# Mutations in a minibinder against the exodeoxyribonuclease 7 small subunit

The target is the small subunit of bacterial exodeoxyribonuclease 7, an enzyme that degrades single-stranded DNA. The site is a largely helical surface where aliphatic side chains and a tyrosine lie alongside charged residues.

Target sequence: MPDHDIPADIAALSFEEALKQLEELVRQLEKGESRLDDAIQAYERGANLKRHCEAKLAEARLKVDKISFGPGGEIGTQPMDRD

Starting binder, 94 residues: SPLSPSLLLFLSFLDYLEIAAENGDPPENPNGVRLGLTPEERRQVVAVAEAEVAAAASGSSSALAAARARKREVVVRVFNRAQERYKERKRREQ

Computed backbone of the complex, before any changes:
């Protein structure tokens, strides 16, 4: 079932692309130039990107059952994804 | 390449927000990256986040569960303390 709560532009991302966007969000927040409204939107987008990464790993786990990207928000550093 | 400390902190703060929402206690300072953690607090959060990654890579479900429990404890403690500092500062600025 498609991710109904995930924005379409995020749903289209690969695991690696979503991870890169998470890194970009962190860099933007670290600059400290964000208004409160912009920071809230960044955390919402970050949560959606995290959920998307978790969904991608869960799909792979159903086939392999070896990689964890659980509710703790942990992200793997070796994306050996299969197309 | 390994996950950066800043990304690990950001993801750990997202975990904290979920925990706080479950407890009905949303944080007052939504900018977690700039929450004002001390260097020691940053190191503590990064260390438990890295340990969780390592435990996940080990393939041991019991090691992962233990690492997650420890991360949750540290994350809740550190970010709650930082939020209390923020709340106290706001009260004094009136």

Initially, the binder's first helix lies against target Leu22, Val26, Leu29, Tyr43, Gly46 and Lys50, while its second reaches target Glu30, Leu36, Ile40 and Tyr43. All structures and outcomes here are computed, and no binder was made or assayed. Each mutant is built from and compared with the parent, the best design so far.

## Threonine in place of Glu52

Binder Glu52, in the third helix, has no stable contact with the target. With threonine there, the ranking is essentially unchanged and the parent is kept. Threonine makes no stable contact either, which probably explains the tolerance, although the binder shifts and its Asn31 meets target Ala39.

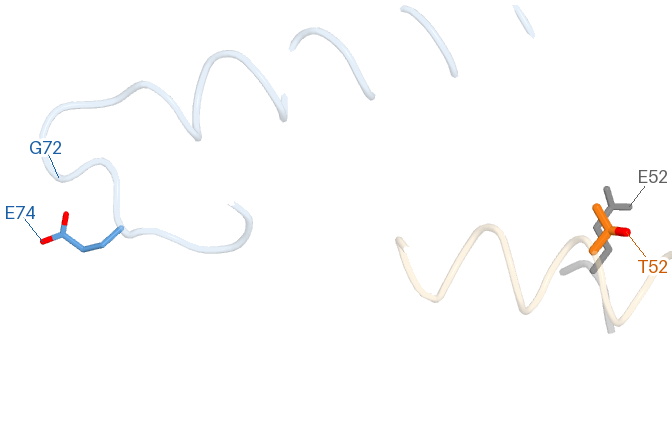
Threonine (orange) in place of binder Glu52 (gray), with target Gly72 and Glu74 in blue. Throughout, dashed lines are the polar contacts of just the one model drawn; the text follows the consensus of the predictions, so the two can differ.

## Leucine in place of Pro30, histidine in place of Asn31, lysine in place of Arg72

In the binder's second helix, Pro30 rests against target Leu36 and Ile40, and Asn31 hydrogen-bonds to target Tyr43. Binder Arg72, in the fourth helix, has no steady partner. The mutant ranks higher and becomes the parent.

As the binder moves, Leu30 contacts target Tyr43 and forms a backbone hydrogen bond to it, while binder Val33 loses its own. His31 and Lys72 make no lasting contact. The rearrangement around the tyrosine may help, but no single mutation can be credited.

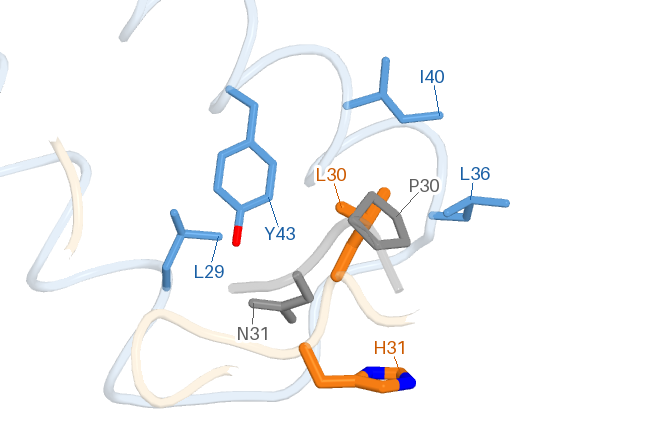
Leucine and histidine in place of binder Pro30 and Asn31, with target Leu29, Leu36, Ile40 and Tyr43.

## Isoleucine in place of Ser6, tyrosine in place of Leu30

Ser6, in the binder's first helix, hydrogen-bonds to target Glu30, and binder Leu30 lies against target Tyr43. The modelled interface deteriorates sharply, and both mutations are dropped. The mutant cannot be placed reliably on the target. Isoleucine lacks serine's hydroxyl and tyrosine adds bulk, so either could be responsible.

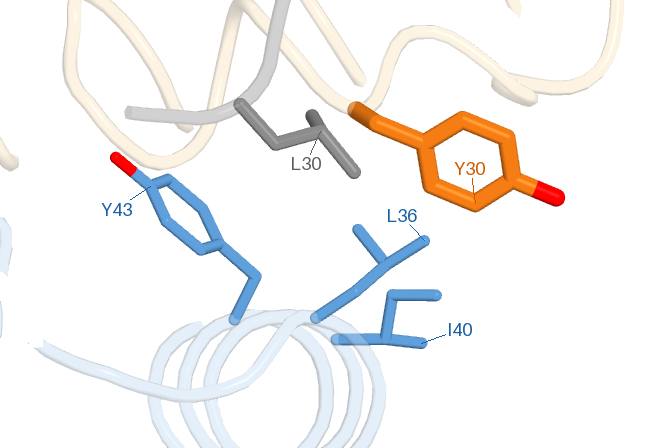
Tyrosine in place of binder Leu30, with target Leu36, Ile40 and Tyr43.

## Tyrosine in place of Phe13

This mutation adds a hydroxyl to binder Phe13, a first-helix residue touching target Tyr43. It ranks lower and is not kept. The new ring still meets Tyr43, and the shifted binder gains a salt bridge from its Glu18 to target Lys50. These contacts do not explain the decline.

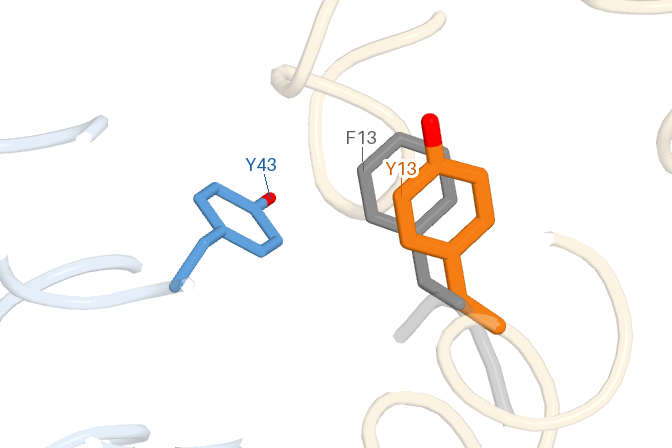
Tyrosine in place of binder Phe13, with target Tyr43.

## Asparagine in place of His31

Binder His31, which has no steady partner, reverts to the starting asparagine. The modelled interface improves, making this mutant the parent. Asn31 lies against target Tyr43 and hydrogen-bonds to it, and in the adjusted pose binder Arg34 forms a salt bridge with target Glu30. The compact amide probably fits beside the tyrosine better than an imidazole ring does.

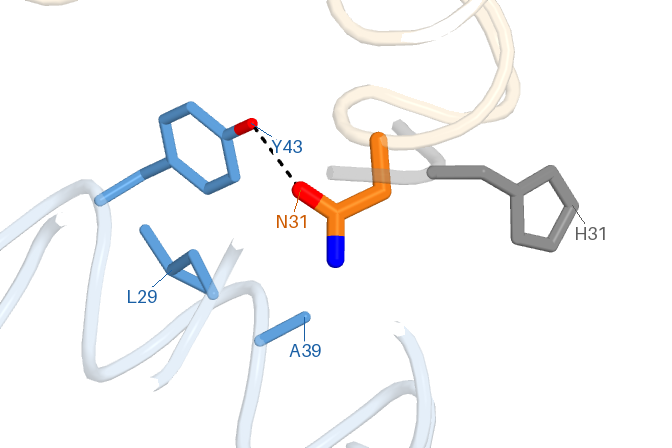
Asparagine in place of binder His31, with target Leu29, Ala39 and Tyr43.

## Proline in place of Leu7, lysine in place of Ala57

Binder Leu7 contacts target Leu22 and Glu23 from the first helix, whereas Ala57, in the binder's third, has no stable contact. The pair ranks far lower and is discarded. No dependable complex emerges. Proline lacks a backbone amide hydrogen and may distort the contact helix, although its effect is not isolated.

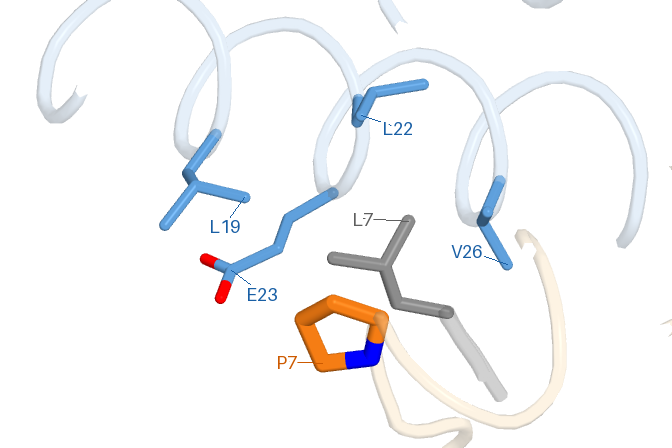
Proline in place of binder Leu7, with target Leu19, Leu22, Glu23 and Val26.

## Phenylalanine in place of Leu3, isoleucine in place of Phe10

Leu3, in the binder's opening loop, touches target Leu19. Binder Phe10 spans target Leu22, Val26, Leu29, Tyr43 and Gly46. Changing both makes the modelled interface deteriorate severely, so the parent stands. The mutant's placement is uncertain. Shorter, β-branched isoleucine plausibly fails to fill the ring's space, but the loop mutation may contribute.

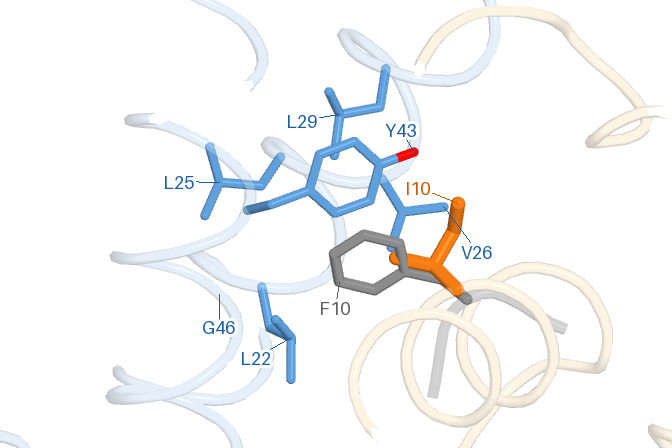
Isoleucine in place of binder Phe10, with target Leu22, Leu25, Val26, Leu29, Tyr43 and Gly46.

## Phenylalanine in place of Arg34

From the second helix, binder Arg34 forms a salt bridge with target Glu30 and both touches and hydrogen-bonds to target Tyr43. Phenylalanine here ranks higher and is carried forward. The binder shifts, and the ring keeps the packing against Tyr43 without either polar interaction. A less flexible, nonpolar side chain may suit this spot, though the contacts alone do not account for the gain.

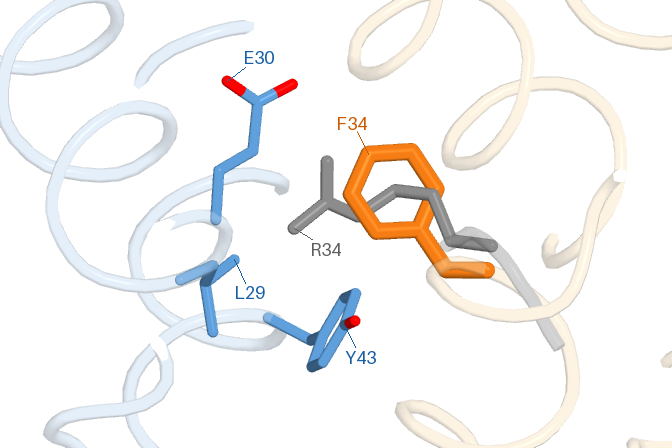
Phenylalanine in place of binder Arg34, with target Leu29, Glu30 and Tyr43.

## Glutamate in place of Leu11, lysine in place of Asp15

On the binder's first helix, Leu11 contacts target Leu22 and Lys50, and Asp15 forms a salt bridge with that lysine. Ranking far lower, the mutant is set aside. It has no reliable bound arrangement. Likely causes, not separated here, are a carboxylate beside target Leu22 and a positive charge facing target Lys50.

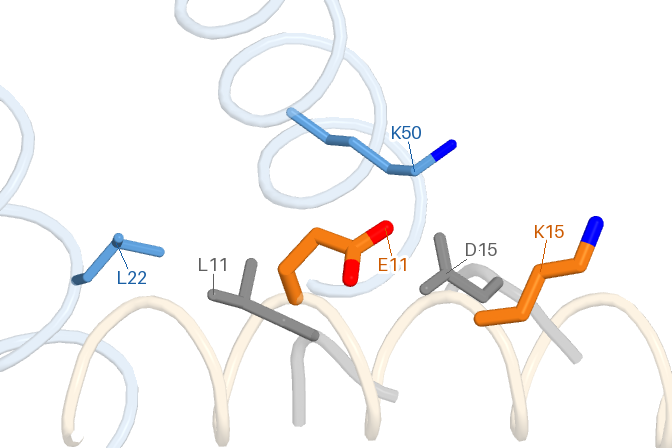
Glutamate and lysine in place of binder Leu11 and Asp15, with target Leu22 and Lys50.

## Glutamate in place of Leu14

Binder Leu14, also in the first helix, covers target Gly46 and Lys50. The glutamate mutant ranks about level with the parent, which is retained. Glu14 contacts target Ala47 and Lys50 and hydrogen-bonds to the Ala47 backbone. With the pose shifted, binder Phe10 reaches target Leu25 and binder Glu18 forms a salt bridge with target Lys50. These gains may offset the loss of nonpolar surface.

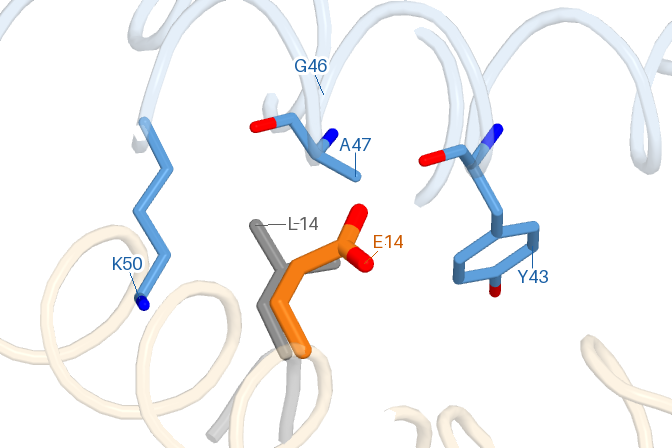
Glutamate in place of binder Leu14, with target Tyr43, Gly46, Ala47 and Lys50.

## Histidine in place of Phe10, phenylalanine in place of Leu11

Binder Phe10 occupies the nonpolar patch between target Leu22 and Tyr43, and binder Leu11 adjoins target Leu22 and Lys50. The modelled interface deteriorates greatly, and neither mutation is kept. No trustworthy pose results. Histidine may be too polar for the patch, or phenylalanine too large for the neighboring position.

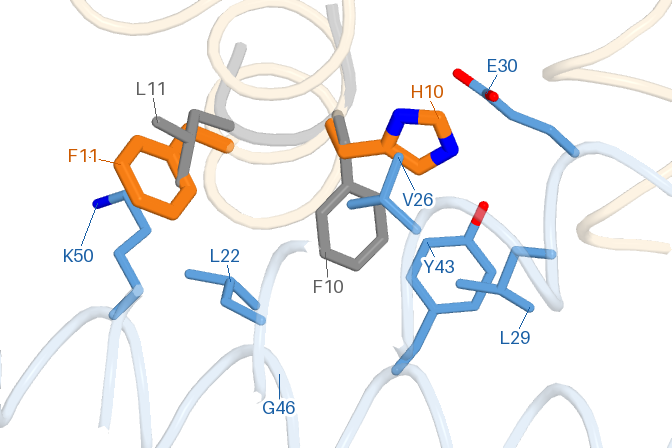
Histidine and phenylalanine in place of binder Phe10 and Leu11, with target residues including Leu22, Tyr43 and Lys50.

## Proline in place of Leu30, aspartate in place of Asn80

Binder Leu30 now simply rests on target Tyr43, and Asn80, in the binder's fourth helix, has no steady contact. This combination ranks higher and becomes the parent.

The restored Pro30 meets target Ile40 and Tyr43, while Asp80 remains uninvolved. In the new pose, binder Leu17, Asn29 and Asn31 reach target Tyr43, Leu36 and Ala39, respectively, and binder Phe34 leaves Tyr43. Proline often suits the start of a helix and may help seat this segment. However, its earlier removal was also part of a higher-ranking mutant, so any benefit may depend on context, and Asp80 may contribute.

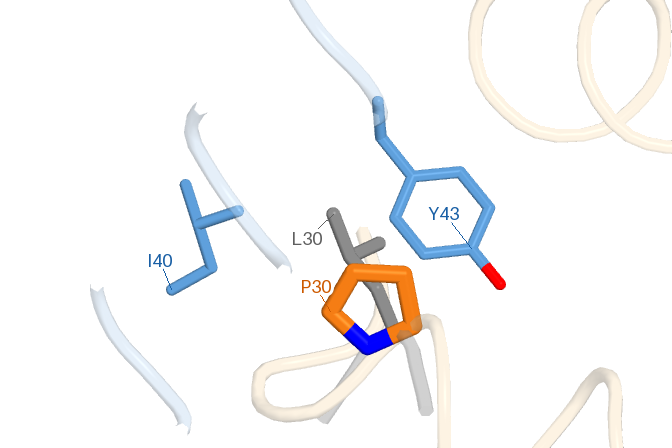
Proline in place of binder Leu30, with target Ile40 and Tyr43.

## Leucine in place of Asn29

Binder Asn29, in the loop before the second helix, touches target Leu36. With leucine, the modelled interface deteriorates and the parent stays. The new side chain still meets Leu36, but the binder moves. Its Pro30 loses target Ile40, which may outweigh any relief as its Asp15 draws away from the like-charged target Glu54.

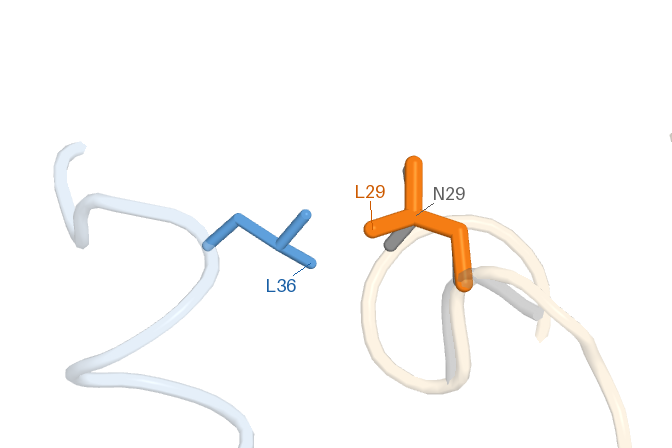
Leucine in place of binder Asn29, with target Leu36 and the old binder overlaid on the new pose.

## Tyrosine in place of Leu7

Binder Leu7 sits against target Leu22 and Glu23. Tyrosine at this position ranks far lower and is dropped. The bound pose becomes uncertain, possibly because a long, rigid ring with a polar tip cannot fit where leucine does.

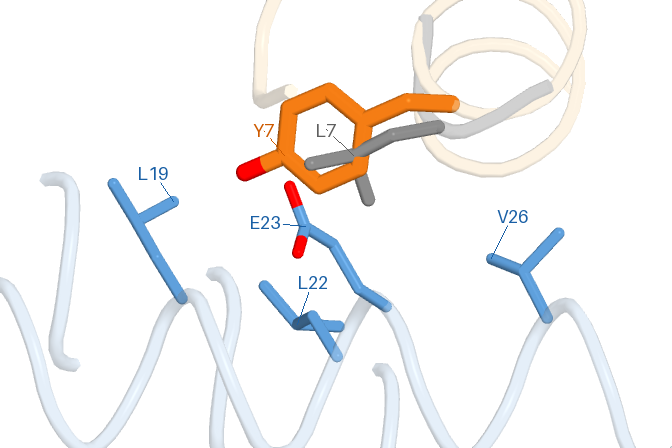
Tyrosine in place of binder Leu7, with target Leu19, Leu22, Glu23 and Val26.

## Alanine in place of Leu14

Alanine trims binder Leu14, which lies over target Gly46 and Lys50, to a methyl group. The modelled interface deteriorates steeply, so leucine remains. In the shifted complex, Ala14 only grazes target Lys50. Since glutamate is tolerated here, reach seems to matter more than hydrophobicity.

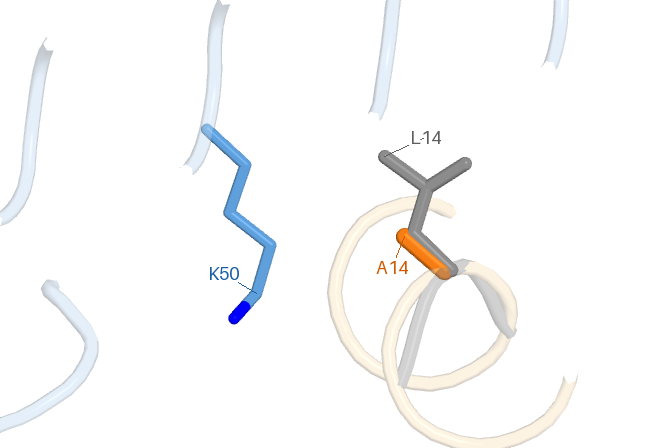
Alanine in place of binder Leu14, with target Lys50 and the old binder overlaid on the new pose.

## Valine in place of Phe13, tryptophan in place of Leu35

Binder Phe13 contacts target Tyr43, while Leu35, in the binder's second helix, just brushes target Leu29, Glu30 and Gly32. The mutant ranks lower and is not adopted.

Val13 retains the Tyr43 contact, now shared by binder Leu14. Trp35 lies against target Leu29 and Glu30 and hydrogen-bonds to the Leu29 backbone. Losing phenylalanine may cost more than tryptophan adds, consistent with the tyrosine result at position 13, but the effects are not separated.

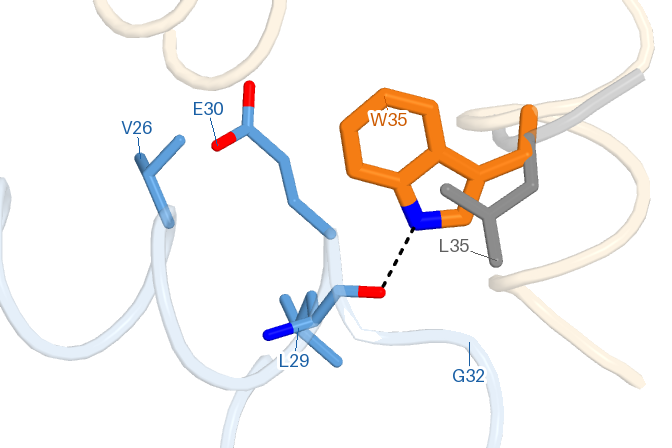
Tryptophan in place of binder Leu35, with target Val26, Leu29, Glu30 and Gly32.

## Glycine in place of Ala21, aspartate in place of Asn29

Ala21, in the binder's first helix, has no stable contact, and binder Asn29 touches target Leu36. The modelled interface improves, and both mutations enter the parent. Asp29 keeps the Leu36 contact, Gly21 gains none, and binder Asn31 loses target Ala39. The contacts offer no explanation, though either mutation might alter the local backbone's preferred shape.

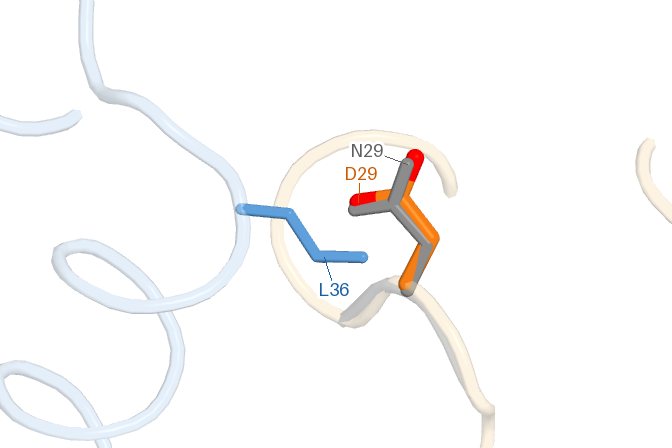
Aspartate in place of binder Asn29, with target Leu36 and the old binder overlaid on the new pose.

## Phenylalanine in place of Leu14, histidine in place of Lys71

Binder Leu14 contacts target Gly46 and Lys50, whereas Lys71, in the binder's fourth helix, has no steady partner. Together the mutations rank far lower and are discarded.

Phe14 additionally reaches target Leu22 and Tyr43, and His71 makes no stable contact. Binder Phe10 trades target Leu22 for Glu30, binder Pro30 loses target Ile40, and binder Asn31 loses a hydrogen bond to the backbone of target Leu29. The larger ring probably displaces the binder, although a role for His71 is not excluded.

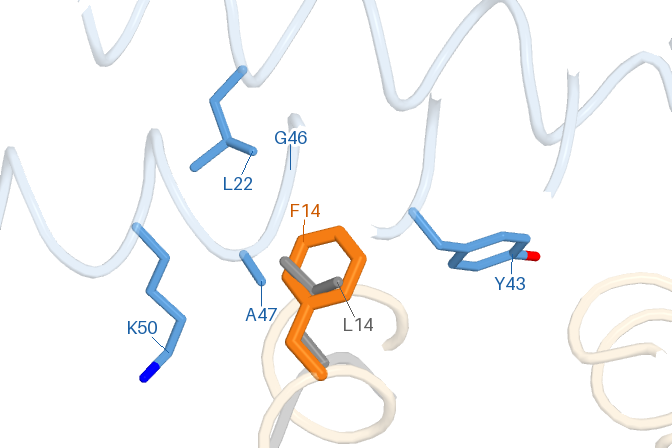
Phenylalanine in place of binder Leu14, with target Leu22, Tyr43, Gly46, Ala47 and Lys50.

## Isoleucine in place of Pro30

Binder Pro30 rests against target Ile40 and Tyr43. Isoleucine causes the modelled interface to deteriorate sharply, and proline is retained. Ile30 keeps only Tyr43. As the pose changes, binder Asp29 leaves target Leu36, and binder Asn31 loses its packing and hydrogen bond with target Leu29. A β-branched residue here seems to unseat its neighbors.

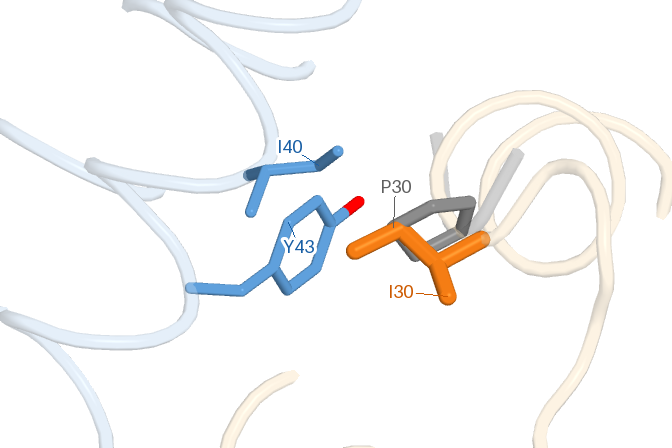
Isoleucine in place of binder Pro30, with target Ile40 and Tyr43.

## The resulting design and what the predictions favor

The best design carries glycine in place of Ala21, aspartate in place of Asn29, phenylalanine in place of Arg34, lysine in place of Arg72 and aspartate in place of Asn80. It ranks far higher than the start, and its interface is predicted with confidence. Of these residues, only Asp29 steadily contacts the target, so direct contacts explain little of the gain.

Final binder: SPLSPSLLLFLSFLDYLEIAGENGDPPEDPNGVFLGLTPEERRQVVAVAEAEVAAAASGSSSALAAARARKKEVVVRVFDRAQERYKERKRREQ

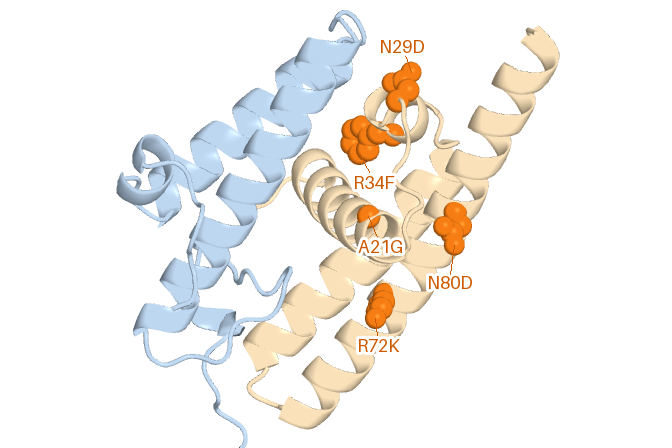
The final complex, with the target pale blue, the binder pale orange and side chains that differ from the start as orange spheres.

The predictions favor a first helix that presents Leu7, Phe10 and Leu11 to the nonpolar surface around target Leu22, with binder Phe13 and Leu17 against target Tyr43. Binder position 14 appears to need a medium-sized side chain reaching target Lys50, either leucine or glutamate. The favored designs also keep a hydrogen bond from binder Ser6 to target Glu30 and a salt bridge from binder Asp15 to target Lys50. Evidence for binder positions 6, 10, 11 and 15 comes only from paired mutations.

Where the binder's second helix begins, the predictions favor a small polar residue at 29 beside target Leu36, proline at 30 against target Ile40 and Tyr43, and asparagine at 31 hydrogen-bonding to target Tyr43 and the Leu29 backbone. They disfavor tyrosine at binder positions 7 and 13, alanine at 14, leucine at 29 and isoleucine at 30. Paired mutations further caution against proline at 7, replacing Phe10, a large ring at 14 and a positive charge at 15.